# Mutating a minibinder against a flavin reductase like domain-containing protein

The target was a flavin reductase like domain-containing protein from Pseudomonadota, or possibly one domain of it.

Target sequence: MNHSIDPRAMRIAFGRFATGVAVVTTLAPDRAPVGLTVNSFSSVSLDPPLVLWGLMQRSALLPVFLESPRFAVNVLAAEQQALSDRFASRADDRFAGVGWEPGGDGMPLLHDALARFECAVEHVFEAGDHLMFLGRVERFEHRDGDPLLFFSSRYAALRPAALAA

Starting minibinder: MVDIKLVKELMNSKKARGAIVYKKGNIKLVVYKEDPEHLALESEGRKRTFSKEWILKNEDIFERVLKRFGKDVEEVEVVYED

This is the structural model for those sequences.
Amino acid sequence: MNHSIDPRAMRIAFGRFATGVAVVTTLAPDRAPVGLTVNSFSSVSLDPPLVLWGLMQRSALLPVFLESPRFAVNVLAAEQQALSDRFASRADDRFAGVGWEPGGDGMPLLHDALARFECAVEHVFEAGDHLMFLGRVERFEHRDGDPLLFFSSRYAALRPAALAA
Amino acid sequence: MVDIKLVKELMNSKKARGAIVYKKGNIKLVVYKEDPEHLALESEGRKRTFSKEWILKNEDIFERVLKRFGKDVEEVEVVYED
């Protein structure tokens, strides 16, 4: 009769899939920059160019992202763990002291990100305890560098090539 | 005006299919029954889909979304199934 999945075991199992780390940004109705750290970013399609990410329905930022027609995805580089921690925290002003510049329509783009995707919201839909945001990429850029990784509930990095030489 | 009251009326009506929101004769927002359990909002080719259950549990958030995309409305037309 009891077919319950153990949530702790499930979370551990989910963690075996290594991910990058991204900060998703948008503008509040008053044009204040807003952002949060996610590890749920996925590429979906090249034609049309689509990306996907999920937001917990309990997030205090749910109304802001639902109200906004656009968002940006800032893929973090290996040296940007502090930025990841900041946008995962409950800090009063997550953007204080953070380097960023306005993109199209003023969308916040974080400095030194490994890649930045400026997106229009294509579709939002429910998926259990999350809302999923499908975005159509309107502009993007990227640079060489190593990614910030997340694995088994911890940050991780690629093996340093310099140490191997 | 498209608000949560109209949306609830759409959800409870067997004949209403949705509502079209106009600004200066142009369609700016469409709210419609996508299936028996879901409503969709479309604006400029962008879509948001919500279950009826979600809307009823999150009326304040949903109304903020409606106001955001239905801003400066001049006319609302309710569309019916024949």

Every structure and outcome described here was computed, and none rests on a laboratory measurement.

## Candidate 1: R48Y

The mutation R48Y, on binder strand 4, gave a predicted gain in affinity over the starting design, and this candidate became the incumbent, the design on which further mutations were made. Arginine had hydrogen-bonded to the target backbone at L66 and S68 and rested against V124. Tyrosine gave up those bonds but lay against target L66, V121 and V124, suggesting that this nonpolar patch suited a ring better than a charged group. Binder R46 and F50 also gained contacts with target P69 and L131, respectively, while binder F69 drew back from target E67.

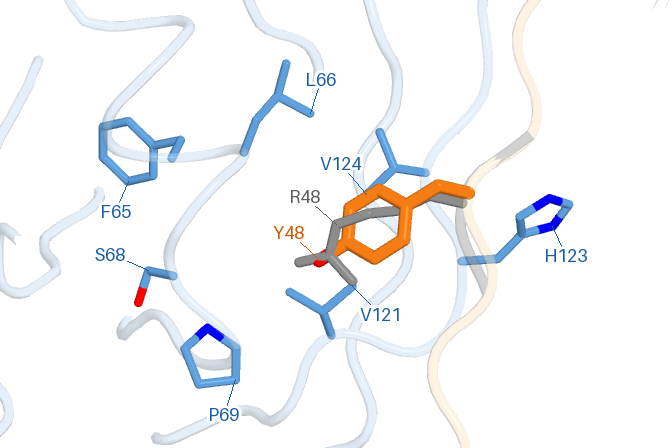
R48Y, with the old side chain in gray, the new one in orange, and target F65, L66, S68, P69, V121, H123 and V124 in blue. These views use one predicted model apiece and draw its polar contacts as dashes; the discussion ignores those that don't recur across predictions.

## Candidate 2: R46A+S51E+I61L

With R46A+S51E+I61L, predicted affinity was lower than the incumbent's. Binder L61 reached target L62 and L66 as well as P63, but binder F50 and W54 both lost L66. Alanine at binder position 46 no longer reached target P69, and glutamate at 51 replaced a side-chain hydrogen bond to target E126 with a nearby like charge. Repulsion plausibly contributed, although the effects of the three mutations could not be separated.

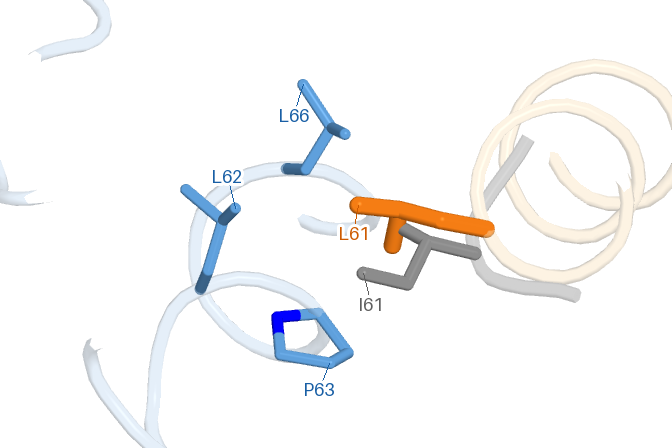
I61L beside target L62, P63 and L66.

## Candidate 3: R64Y

R64Y, on binder helix 3, produced a predicted loss. Tyrosine touched target P63 and E67 as arginine had, but offered no positive charge to complement the glutamate. New hydrogen bonds from binder R46 and Y48 to the target backbone apparently did not compensate. Binder W54 also lost target L66, and binder R68 lost its bond to the backbone of target E67.

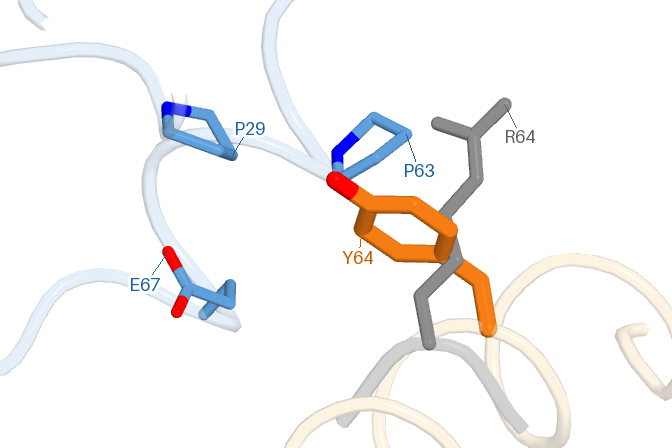
R64Y with target P29, P63 and E67.

## Candidate 4: R64Q

Predicted affinity was also lower for R64Q. The shorter, neutral glutamine only grazed target P63 and E67, and binder F50 and W54 both parted from target L66. Polarity alone seemed a poor substitute for arginine's reach and charge.

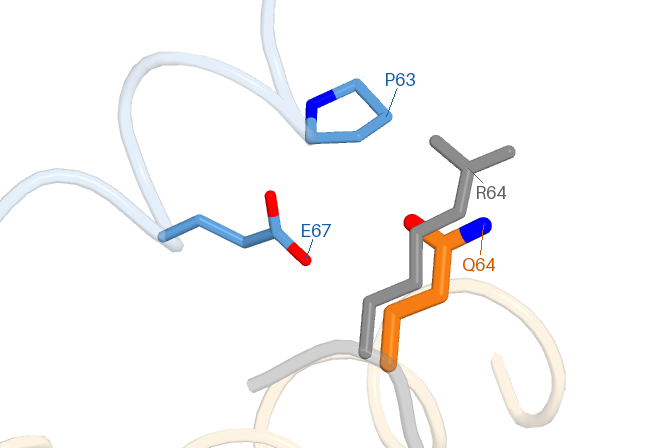
R64Q next to target P63 and E67.

## Candidate 5: T49S+F50E+I61M

The combination T49S+F50E+I61M brought a large predicted loss. The binder could not be placed reliably, so its new contacts were unknown. In the incumbent, binder T49 hydrogen-bonded to target H123 and V124, F50 lay against target L66 and L131, and I61 met target P63. A carboxylate between leucines was a likely liability, but this candidate did not isolate it.

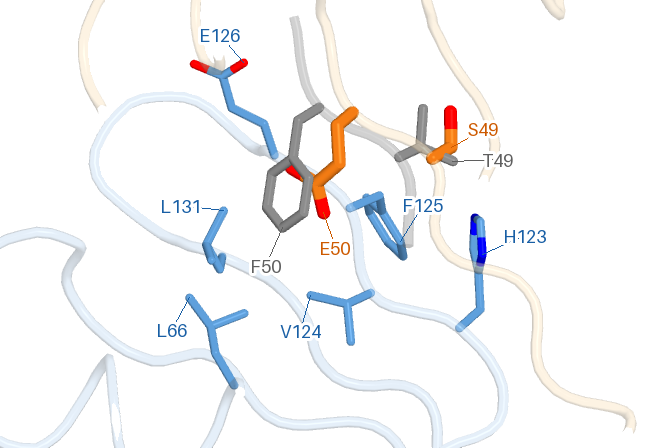
T49S and F50E with target L66, H123, V124, F125, E126 and L131.

## Candidate 6: I4M

I4M left predicted affinity essentially unchanged and was not kept. Neither side chain at this site on binder helix 1 made lasting contact with the target. Binder R68 lost its hydrogen bond to the backbone of target E67, which suggested that this bond mattered little.

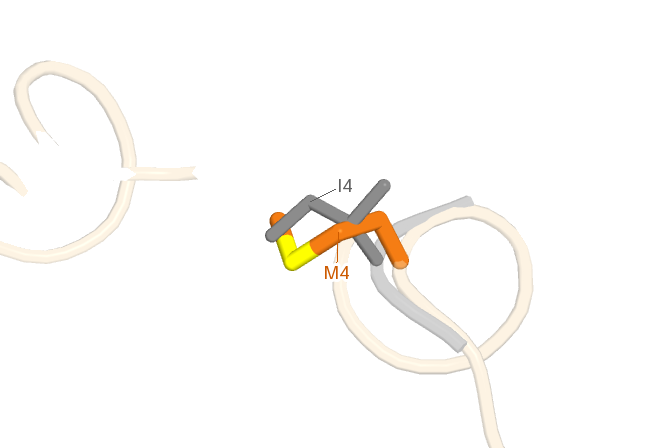
I4M, with no target residue near enough to be drawn.

## Candidate 7: K47Y

For K47Y, on binder strand 4, the result was a predicted loss. Tyrosine preserved both the main-chain hydrogen bonds to target E122 and V124 and the contact with H123, so the contacts did not explain the outcome. Lysine may have supplied a longer-range attraction to the acidic E122.

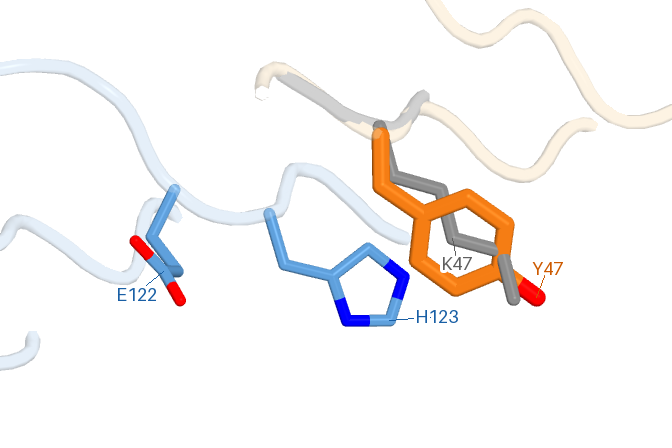
K47Y alongside target E122 and H123.

## Candidate 8: R64M

R64M lowered predicted affinity. Methionine stayed against target P63 but lost E67. Binder F50 and W54 left target L66 and binder I61 left target P63, although W54 picked up target L131. Aromatic, polar and aliphatic replacements for R64 had now all fallen short. Each removed the positive charge and disturbed the contact between W54 and L66, and either effect could have mattered.

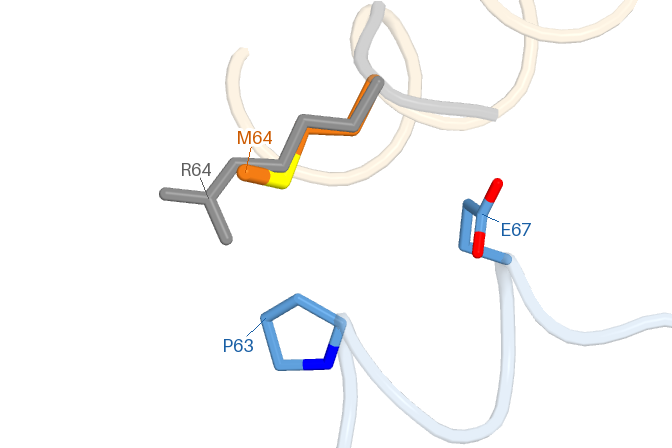
R64M near target P63 and E67.

## Candidate 9: S51R

A predicted loss followed S51R. The binder backbone still bonded to target E126, but arginine merely leaned on that glutamate, whereas the serine hydroxyl had hydrogen-bonded to it. Binder W54, I61 and R64 also lost packing against the target helix. Despite its complementary charge, arginine formed no salt bridge, so the site appeared to prefer a short hydrogen-bond donor.

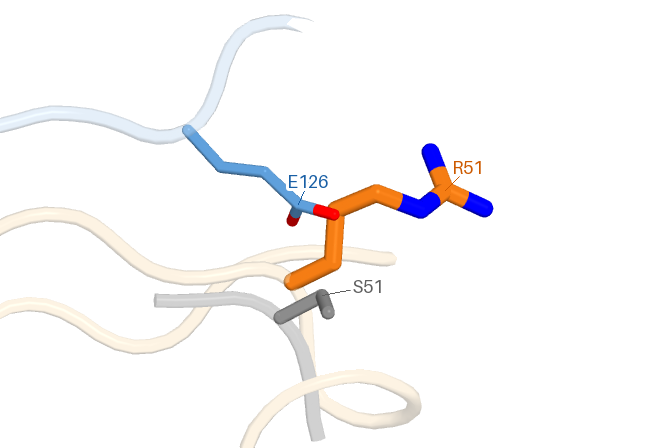
S51R and target E126.

## Candidate 10: S43T

S43T, on binder strand 3, raised predicted affinity and joined R48Y in the incumbent. Neither serine nor threonine touched the target consistently. Elsewhere, binder F50 lost target L131 and binder R68 lost its bond to the backbone of target E67, so the contacts offered no reason for the gain. Beta-branched threonine generally favors strands and may have steadied the binder's sheet.

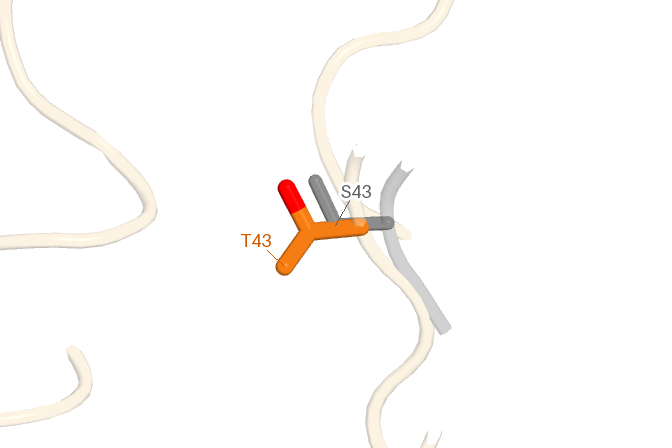
S43T, with no target residue within drawing range.

## Candidate 11: F50Y+R68K+F69I

Predicted affinity was much lower with F50Y+R68K+F69I. Binder F50 had sat against target L66, whereas tyrosine only brushed L66 and E126. Binder K68 still met target E67, but I69 lacked even the marginal contacts of F69, and binder Y48 lost target V121. Looser nonpolar packing was a plausible cause, though no single mutation could be blamed.

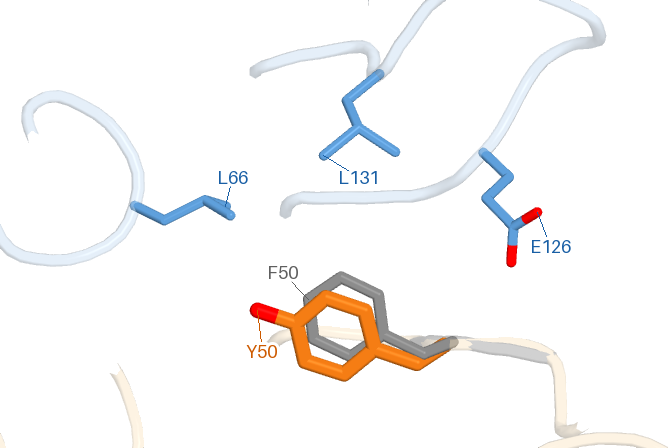
F50Y among target L66, E126 and L131.

## Candidate 12: R46K+D60E+K67R

The charge-conserving set R46K+D60E+K67R led to a predicted loss. Binder K46 retained arginine's contacts with target P69 and V121, while binder positions 60 and 67 had no persistent target partner before or after. Binder F50 even regained target L131, leaving the loss unexplained by the contacts.

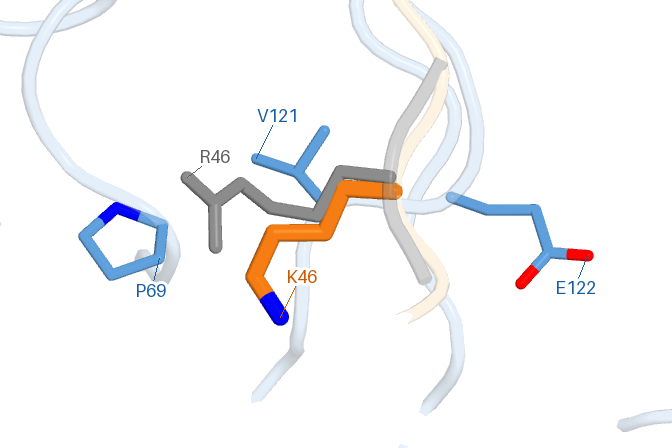
R46K with target P69, V121 and E122.

## Candidate 13: V30K+V73A+Y80F

With V30K+V73A+Y80F, predicted affinity was higher, and all three mutations passed into the incumbent. They lay on binder strand 2, a loop and strand 5, respectively, and none of the old or new residues engaged the target steadily. The benefit may have come through the binder's own fold, and it could not be assigned to any one of them.

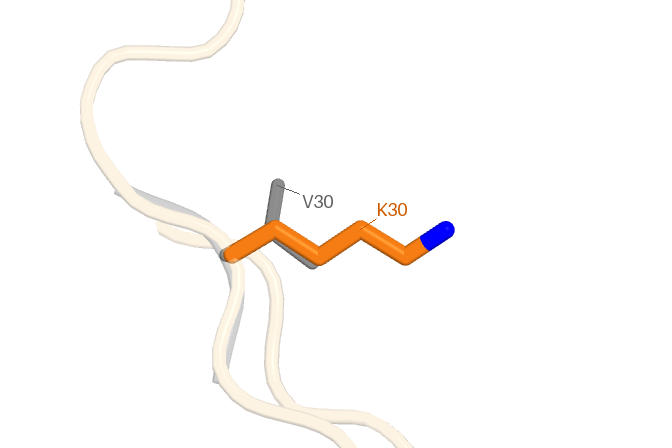
V30K, with no target residue close enough to appear.

## Candidate 14: Y48F

Y48F came out as a predicted loss. In the incumbent, binder Y48 rested on target V121 and V124. Phenylalanine kept V124 but exchanged V121 for target L66, while binder F50 lost L66. Although the tyrosine hydroxyl made no steady hydrogen bond to the target in the incumbent, it may have helped position the ring so that both aromatic residues could pack.

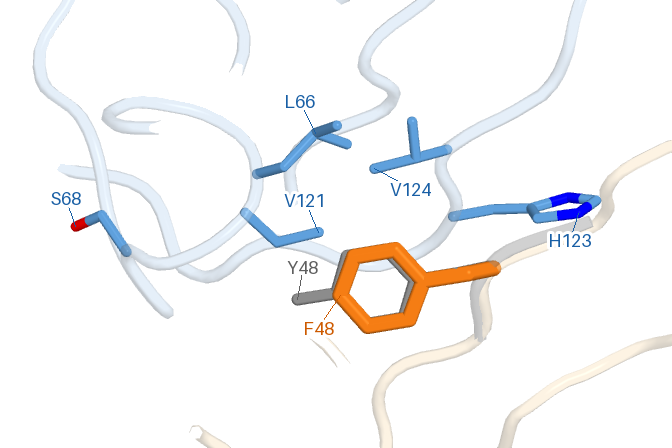
Y48F amid target L66, S68, V121, H123 and V124.

## Candidate 15: F50E

F50E on its own caused a large predicted loss. The ring that had covered target L66 was gone, and no dependable binding arrangement emerged. This mutation was thus sufficient for a loss like that of candidate 5, probably because a carboxylate is costly to strip of water against a nonpolar surface.

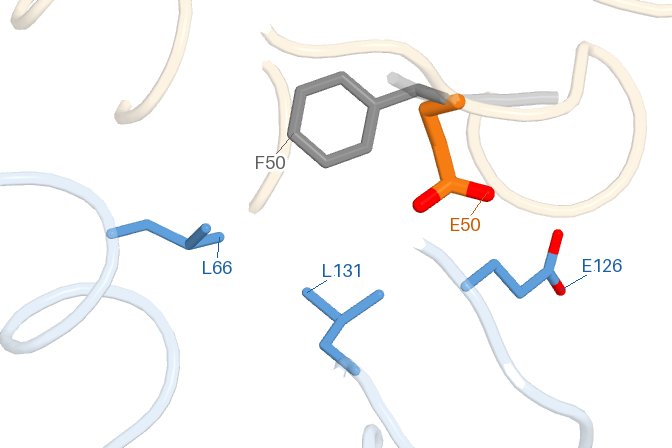
F50E shown with target L66, E126 and L131.

## Candidate 16: K47S+Y48L+F69K

K47S+Y48L+F69K had far lower predicted affinity, and the incumbent stood. The modelled complex was too uncertain for new contacts to be read. The mutations replaced the binder lysine that lay along target H123, the tyrosine over target V121 and V124, and a phenylalanine at the fringe of the interface. Other single mutations at binder positions 47 and 48 had already brought predicted losses, but the share of each change here was unknown.

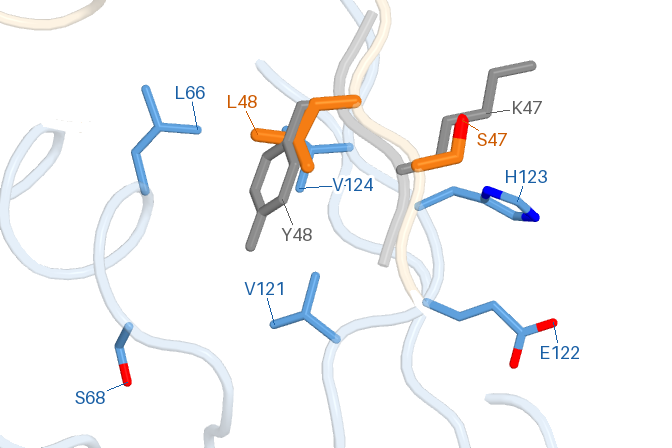
K47S and Y48L with target L66, S68, V121, E122, H123 and V124.

## The resulting design: V30K+S43T+R48Y+V73A+Y80F

Candidate 13 was the best design overall. Its predicted affinity was far higher than that of the starting minibinder, and its interface was modelled with confidence.

Final sequence: MVDIKLVKELMNSKKARGAIVYKKGNIKLKVYKEDPEHLALETEGRKYTFSKEWILKNEDIFERVLKRFGKDAEEVEVVFED

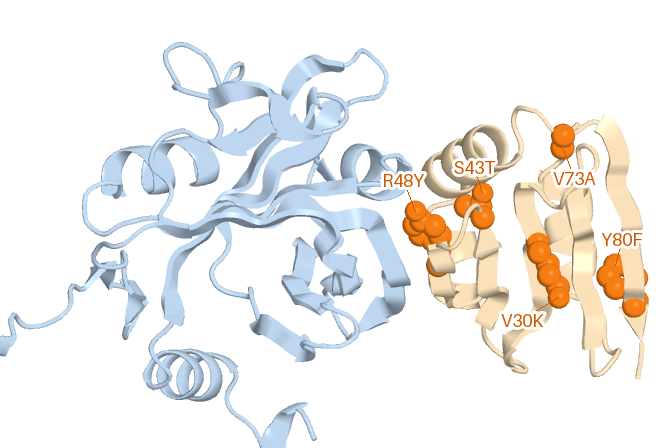
The whole final complex, with the target in pale blue, the binder in pale orange and the side chains that differ from the start as orange spheres.

## What the target wanted from a binder

The predictions favored a binder strand paired with the target strand around E122 to E126, held by main-chain hydrogen bonds from binder K47, T49 and S51. The hydroxyls of T49 and S51 added bonds to target H123 and E126, respectively. Aromatic residues between these binder positions covered nonpolar surface, with tyrosine preferred at 48 over target V121 and V124, and phenylalanine at 50 against target L66. Binder R46 extended this cover to target P69.

Against the target helix, the predictions favored arginine at binder position 64, which touched target P63 and formed a salt bridge with E67 in the final model. Binder W54 and V65 met target L66, I61 met target P63, and R68 met target P29 and E67, although none of these was mutated alone.

The clearest thing to avoid was a negative charge at binder position 50. The predictions also disfavored neutral replacements for R64, tyrosine at 47, removal of the Y48 hydroxyl, and arginine in place of the small donor at 51. Four of the five retained mutations made no steady contact with the target, so the predictions also rewarded changes to the scaffold behind the interface.